Engineer: The target is a DUF4399 domain-containing protein from Bacillaceae.

Target sequence: MTYKIVSFFIIFGTAGLMLYGHTANSHFISHLTENHSHRAVEAEEPVPELIIRLEETEGGYLLHEETEHFRFTRDEAVTPGGHGHLYVNGEREARVYAFPYALGELDPGTEITLVLADHEHRILTTGGYDISSNATIK

Starting nanobody: QVQLVESGGGLVQAEGSLRLSCLVSGDISEIYIMGWYRQAPGKQREFVARINSNDITLYADSVRGRFTISKDNSKKTLYLQMGSLQPEDTAVYYCRLFDWKIYWGQGTQVTVSS

The predicted pose of the binder on its target:
Amino acid sequence: MTYKIVSFFIIFGTAGLMLYGHTANSHFISHLTENHSHRAVEAEEPVPELIIRLEETEGGYLLHEETEHFRFTRDEAVTPGGHGHLYVNGEREARVYAFPYALGELDPGTEITLVLADHEHRILTTGGYDISSNATIK
Amino acid sequence: QVQLVESGGGLVQAEGSLRLSCLVSGDISEIYIMGWYRQAPGKQREFVARINSNDITLYADSVRGRFTISKDNSKKTLYLQMGSLQPEDTAVYYCRLFDWKIYWGQGTQVTVSS
Repeated sequence: MTYKIVSFFIIFGTAGLMLYGHTANSHFISHLTENHSHRAVEAEEPVPELIIRLEETEGGYLLHEETEHFRFTRDEAVTPGGHGHLYVNGEREARVYAFPYALGELDPGTEITLVLADHEHRILTTGGYDISSNATIK
Repeated sequence: QVQLVESGGGLVQAEGSLRLSCLVSGDISEIYIMGWYRQAPGKQREFVARINSNDITLYADSVRGRFTISKDNSKKTLYLQMGSLQPEDTAVYYCRLFDWKIYWGQGTQVTVSS
């Protein structure tokens, strides 16, 4: 996250909402729910963990991740494994198999969400929640 | 450098309660996962409970309904409230932080007598 972008769009950045902070925004939550309600599977123990972070470069933002008990791969023999469903401001953007992933230039306040999915494109859940991580462009 | 220090362990009678604390020192990222693990003598370390930076929790089946994980961001402290304790809960309890890398505390002993 760069000082220049944060300074330029501080007002927009302060109005940005985390995925869980969007619980009052029924349109955004409904859109995410529709995208994930088609296919989901409860993760087996040990339950996967995911965190993400954003790195600003001269060419835009890079998305980095770290996982436990899950590997990003196209190799279907690797389990638990699969890909990430990438959302930008709630819109499905891509299936991501490798990191860092180039997001390009993004405005401050943009919400990035990565959701784990298995090789059959089912989203992984635990206790009724998507196994996901969210970050906001600053 | 991030460090985790557990406290609150001890000896308690069956059906008793304890609250474990884990003090986090150092700077941590905005996005993280914290949790409690335990290890009984001669057994592998096992998951007990976890909580992410947005307060979403997960519990092992063996402790669900008896243990509660929580955190206090202002005190940089993770808690485990343990109720209805049984001898099978006897273990060293470890605090864990997943913040780009994994950090472990030194552990605190919990002993439940029958």

Analyst: All structures and binding effects here are computed, not measured, and may be mistaken.

Engineer: Numbering sequentially along each chain, what does the binder's Ile31 to Asn do in CDR1?

Analyst: Ile31 rests against the target's Ile51 and Ala135. With Asn, the modelled interface improves, and this becomes the parent sequence. Asn31 hydrogen-bonds to the backbone of target Ile52 and Asn134, suggesting that these strands offer polar groups a hydrocarbon cannot satisfy.

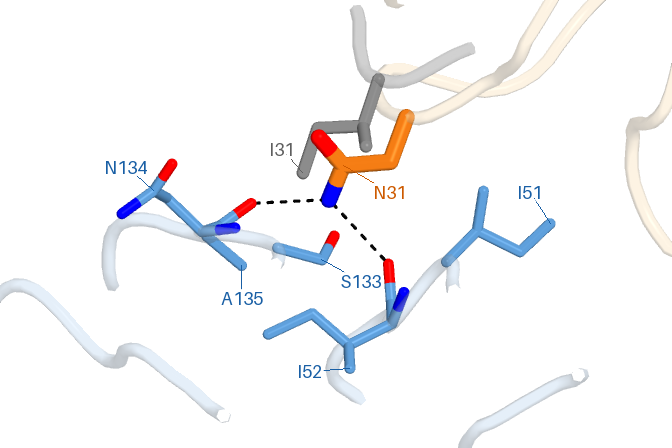
Ile31 to Asn, with the old side chain gray, the new one orange, and target Ile51, Ile52, Ser133, Asn134 and Ala135 blue. Dashes in these pictures mark polar contacts in a single prediction; only those that persist from model to model count as bonds in the text.

Engineer: What about Phe98 to Met in CDR3?

Analyst: Phe98 lies against target Glu49, Ile51, Glu66, Thr67 and Glu68. The replacement is a large predicted loss, so Phe stays. No reliable bound arrangement emerges, leaving the cause unclear.

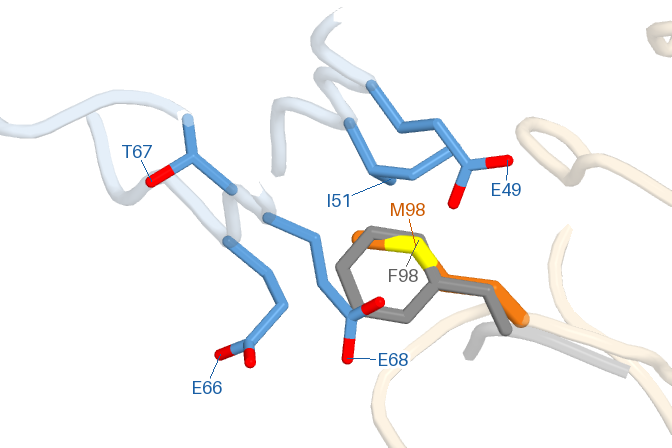
Phe98 to Met beside target Glu49, Ile51, Glu66, Thr67 and Glu68.

Engineer: And Asp55 to Gly in CDR2, with Asp99 to Gln in CDR3?

Analyst: Asp55 has no lasting contact, and Asp99 grazes target Ile51. The pair is predicted to be harmless but brings no gain and is not kept. The binder shifts, with Gly55 still free and Gln99 only brushing target Ile51 and Glu66, probably too lightly to matter.

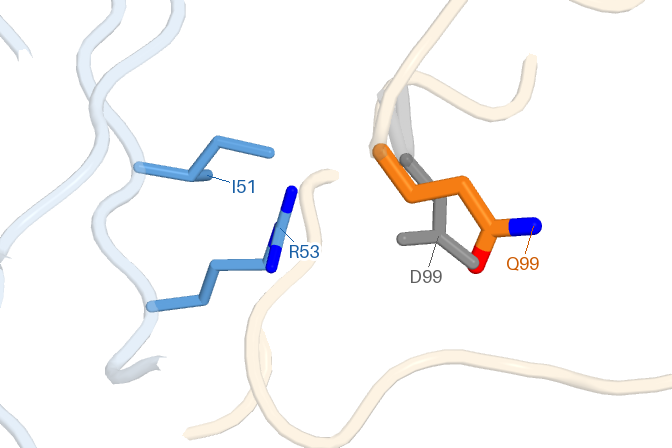
Asp99 to Gln with target Ile51 and Arg53.

Engineer: How does Ser29 to Pro fare in CDR1?

Analyst: Ser29 has no stable partner on the target. The variant is a poorer predicted binder and is dropped. Pro29 finds no partner either, but the binder moves. Contacts do not explain the loss, though proline may constrain the loop unfavorably.

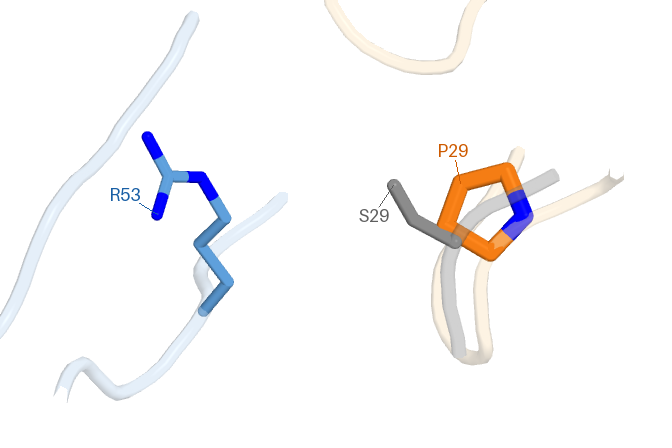
Ser29 to Pro with target Arg53.

Engineer: Suppose Phe98 to Met comes with Lys101 to Gly, both in CDR3?

Analyst: Phe98 covers the target patch around Ile51 and Glu66, while Lys101 holds nothing consistently. The modelled interface improves greatly, and both replacements enter the parent sequence. Met98 keeps the ring's partners, Gly101 and Trp100 form backbone hydrogen bonds to target Glu66, and Trp100 also meets target Glu65. Since Met98 alone is predicted to be harmful, glycine plausibly lets the loop settle in a way that accommodates it, but no round tests Gly101 alone.

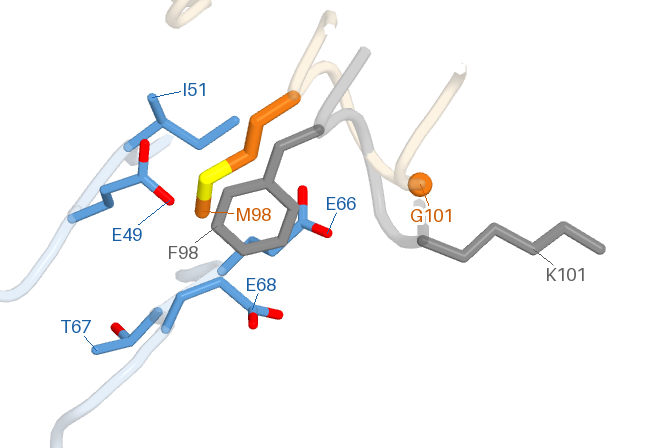
Phe98 to Met and Lys101 to Gly with target Glu49, Ile51, Glu66, Thr67 and Glu68.

Engineer: What happens with Asn31 to Leu in CDR1?

Analyst: Asn31 now touches target Ile51 and hydrogen-bonds to Ser133 and the backbone of Ile52 and Asn134. Leu is predicted to be very harmful, so Asn remains. Leu31 contacts target Ala135 and makes a backbone hydrogen bond to Arg53, but the binder shifts and loses packing at target Val47, Tyr129 and Ile51. The amide's bonds probably help position the whole binder.

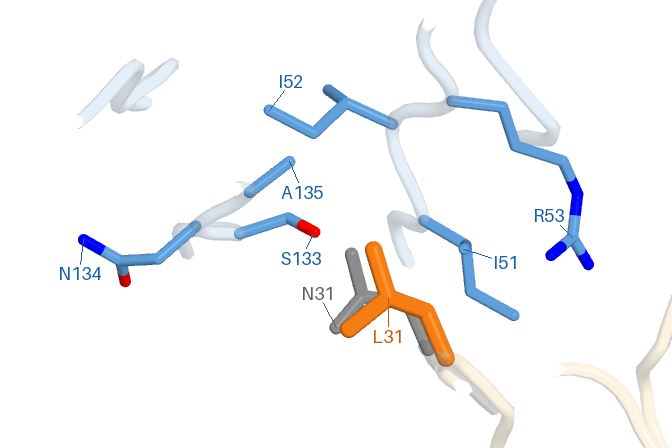
Asn31 to Leu among target Ile51, Ile52, Arg53, Ser133, Asn134 and Ala135.

Engineer: And Arg50 to Trp in CDR2?

Analyst: Arg50 lies along target Val47 and Glu49, hydrogen-bonds to the backbone of Val47 and Pro48, and forms a salt bridge with Glu49. The modelled interface deteriorates, and Arg is retained. In the shifted complex, Trp50 merely skims Glu49, presumably because a rigid, neutral ring cannot reproduce arginine's charge and hydrogen bonding.

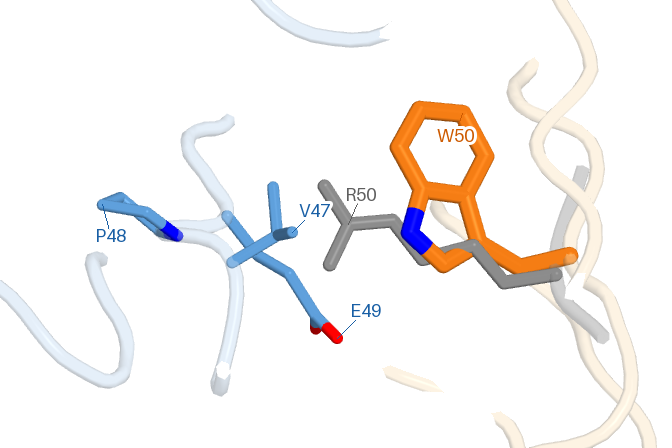
Arg50 to Trp beside target Val47, Pro48 and Glu49.

Engineer: What does the reversion Asn31 to Ile do?

Analyst: It removes the binder's amide bonded to target Ile52, Ser133 and Asn134. The predicted loss is large, and the parent sequence stands. The binder cannot be placed with confidence, which is consistent with those bonds anchoring CDR1.

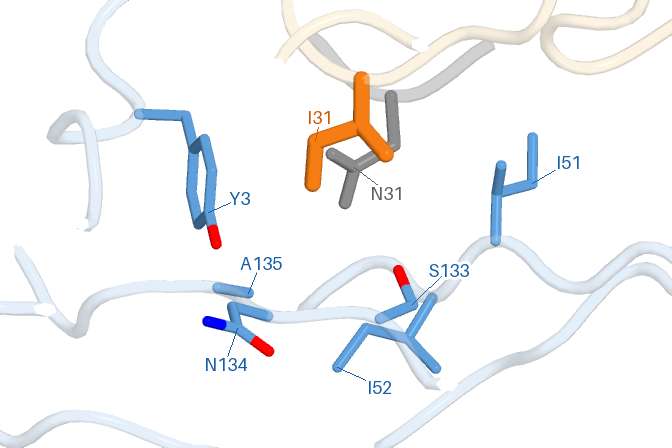
Asn31 to Ile with target Tyr3, Ile51, Ile52, Ser133, Asn134 and Ala135.

Engineer: How about Asn31 to Thr together with Met98 to Phe?

Analyst: The binder's Asn31 bridges the target strands at Ile52 and Asn134, and Met98 covers the patch around Ile51 and Glu66. This is a much poorer predicted binder, and neither replacement is kept. The binder repositions, with Phe98 touching the same residues as Met, while Thr31 retains only the bond to Ile52. Threonine may be too short to bridge the strands, though either replacement could contribute.

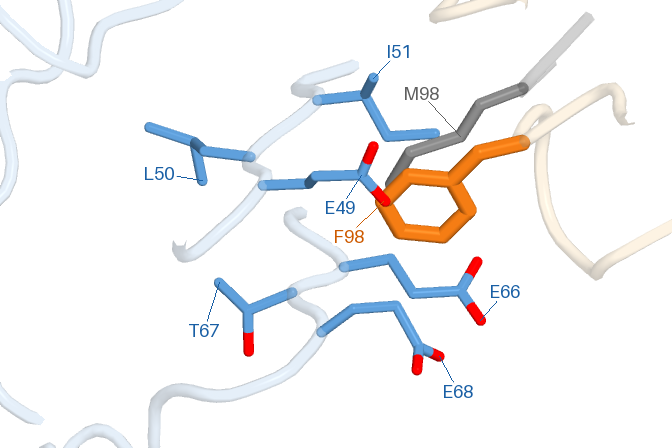
Met98 to Phe with target Glu49, Leu50, Ile51, Glu66, Thr67 and Glu68.

Engineer: And Asn31 to Val alone?

Analyst: The binder again gives up the side chain that bonds to target Ile52, Ser133 and Asn134. The modelled interface deteriorates sharply, so Asn stays. No dependable complex is predicted. As small Val fares like the larger Leu and Ile, missing polarity seems a likelier cause than bulk.

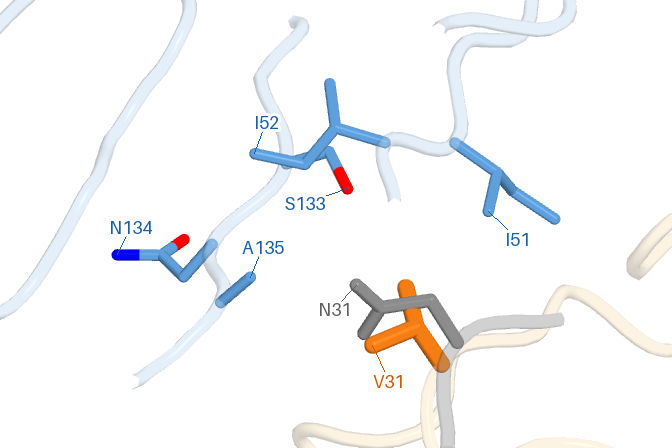
Asn31 to Val near target Ile51, Ile52, Ser133, Asn134 and Ala135.

Engineer: What comes of Met98 to Asn in CDR3?

Analyst: Met98 nestles against target Glu49, Ile51, Glu66, Thr67 and Glu68. A large predicted loss follows, and Met is kept. Asn98 hydrogen-bonds to Glu49 and touches Ile51, while target Arg53 gains a backbone hydrogen bond with binder Asn31 and a salt bridge with Asp99. However, Asn31 and Trp100 come off target Ile51, and Trp100 also leaves Ile52. The new polar contacts apparently cannot repay the lost packing.

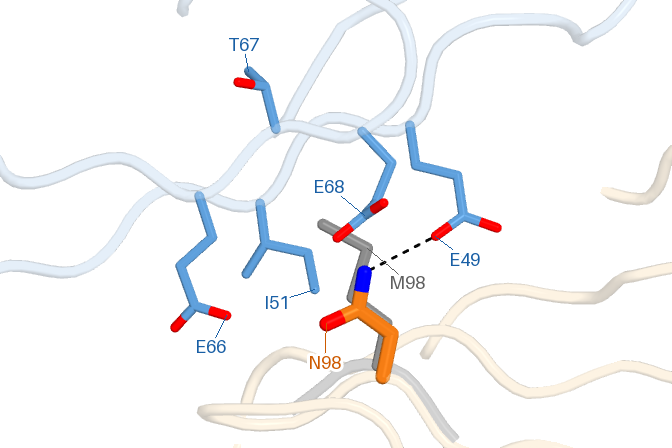
Met98 to Asn with target Glu49, Ile51, Glu66, Thr67 and Glu68.

Engineer: What about its neighbor, Asp99 to Gly?

Analyst: Asp99 only brushes target Ile51 and Glu66. The replacement is predicted to be helpful and joins the parent sequence. Gly99 touches them just as lightly, but Met98 trades target Thr67 for Leu50. Added flexibility may reseat the loop. Removing a charge near Glu66 might also help, although the earlier pair containing neutral Gln99 shows no gain.

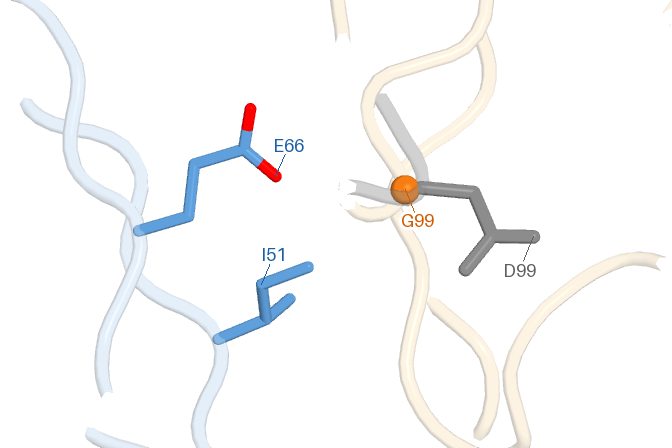
Asp99 to Gly beside target Ile51 and Glu66.

Engineer: How does Met98 to Leu compare?

Analyst: The binder's Met98 now contacts target Glu49, Leu50, Ile51, Glu66 and Glu68. Predicted binding is essentially unchanged, and the parent sequence stays. The binder shifts, and Leu98 keeps only the glutamate contacts. A similarly sized nonpolar side chain seems adequate, probably lying along their carbon stems.

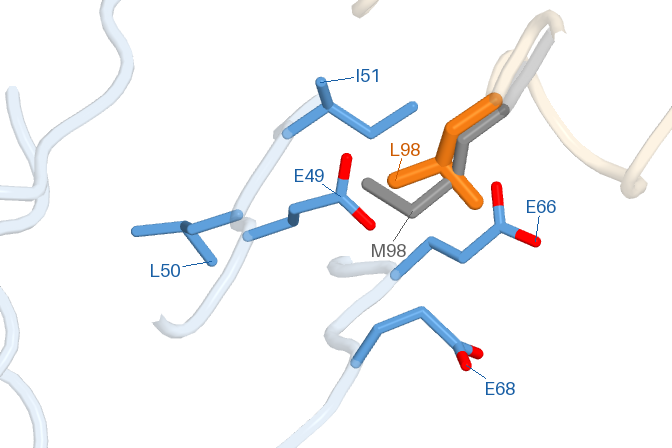
Met98 to Leu with target Glu49, Leu50, Ile51, Glu66 and Glu68.

Engineer: And Asn31 to Ile combined with Met98 to Leu?

Analyst: Asn31 supplies the hydrogen bonds to target Ile52, Ser133 and Asn134, and Met98 the packing around Leu50. The pair is predicted to be very harmful and is discarded. Ile31 leans on target Ile51, Ile52 and Ala135, Leu98 meets the glutamates, and binder Asn54 gains a hydrogen bond to target Asn134. Because Leu98 alone appears harmless, losing Asn31 is the likely cause.

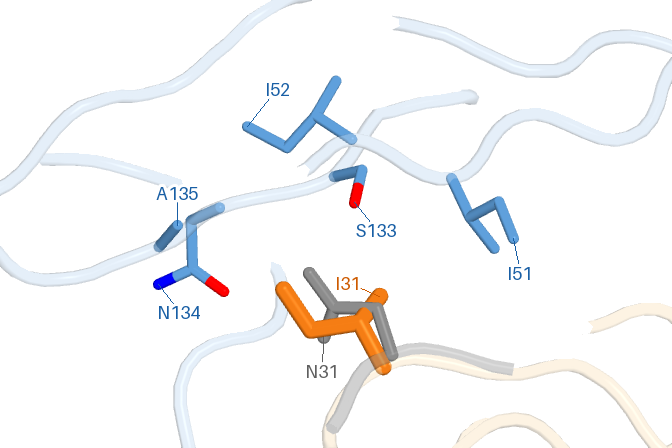
Asn31 to Ile among target Ile51, Ile52, Ser133, Asn134 and Ala135.

Engineer: What does Asp55 to Trp do in CDR2?

Analyst: Asp55 makes no persistent target contact. The modelled interface neither improves nor deteriorates, so Asp remains. The binder moves, and Trp55 just reaches target Thr2 and Tyr3, probably burying too little surface to help.

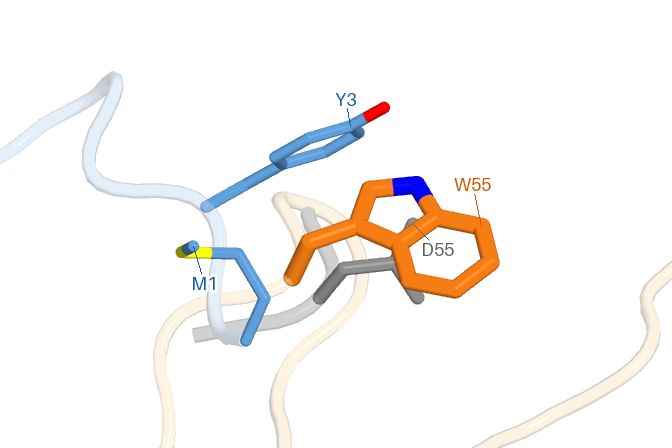
Asp55 to Trp with target Met1 and Tyr3.

Engineer: Which design is best overall?

Analyst: The one carrying Ile31 to Asn, Phe98 to Met, Asp99 to Gly and Lys101 to Gly. It is a far better predicted binder than the start, with a confidently modelled interface.

Final sequence: QVQLVESGGGLVQAEGSLRLSCLVSGDISENYIMGWYRQAPGKQREFVARINSNDITLYADSVRGRFTISKDNSKKTLYLQMGSLQPEDTAVYYCRLMGWGIYWGQGTQVTVSS

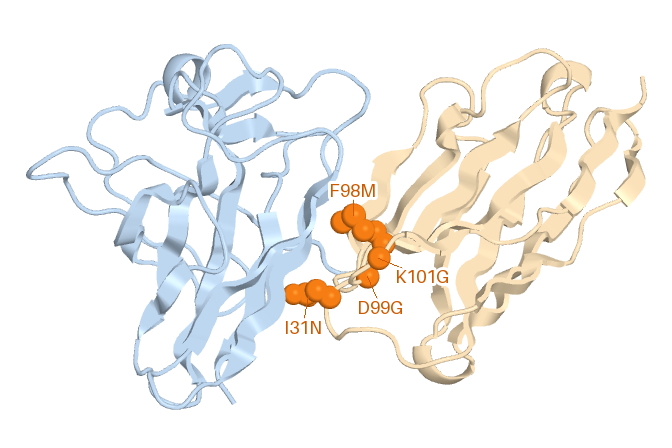
The final complex, with the target pale blue, the binder pale orange and side chains that differ from the start as orange spheres.

Engineer: So what does this target want from a binder?

Analyst: The predictions favor hydrogen bonds to its backbone, combined with packing around its Ile51. That means Asn at binder position 31, bridging target Ile52 and Asn134, and Arg at 50, holding the Val47 loop and pairing with Glu49. In CDR3, they favor Met or Leu at 98 alongside glycines at 99 and 101, with Trp100 spread over the strands and the loop bonded to target Glu66.

The model also has salt bridges from binder Glu30 to target Lys138 and from binder Arg96 to target Glu49, plus packing by the binder's Ile33, Ile56, Leu58 and Ile102, though no round tests these. Position 55 appears tolerant. The predictions argue against aliphatic side chains at 31, Trp at 50, Pro at 29, Asn at 98, and introducing Met98 while Lys101 remains.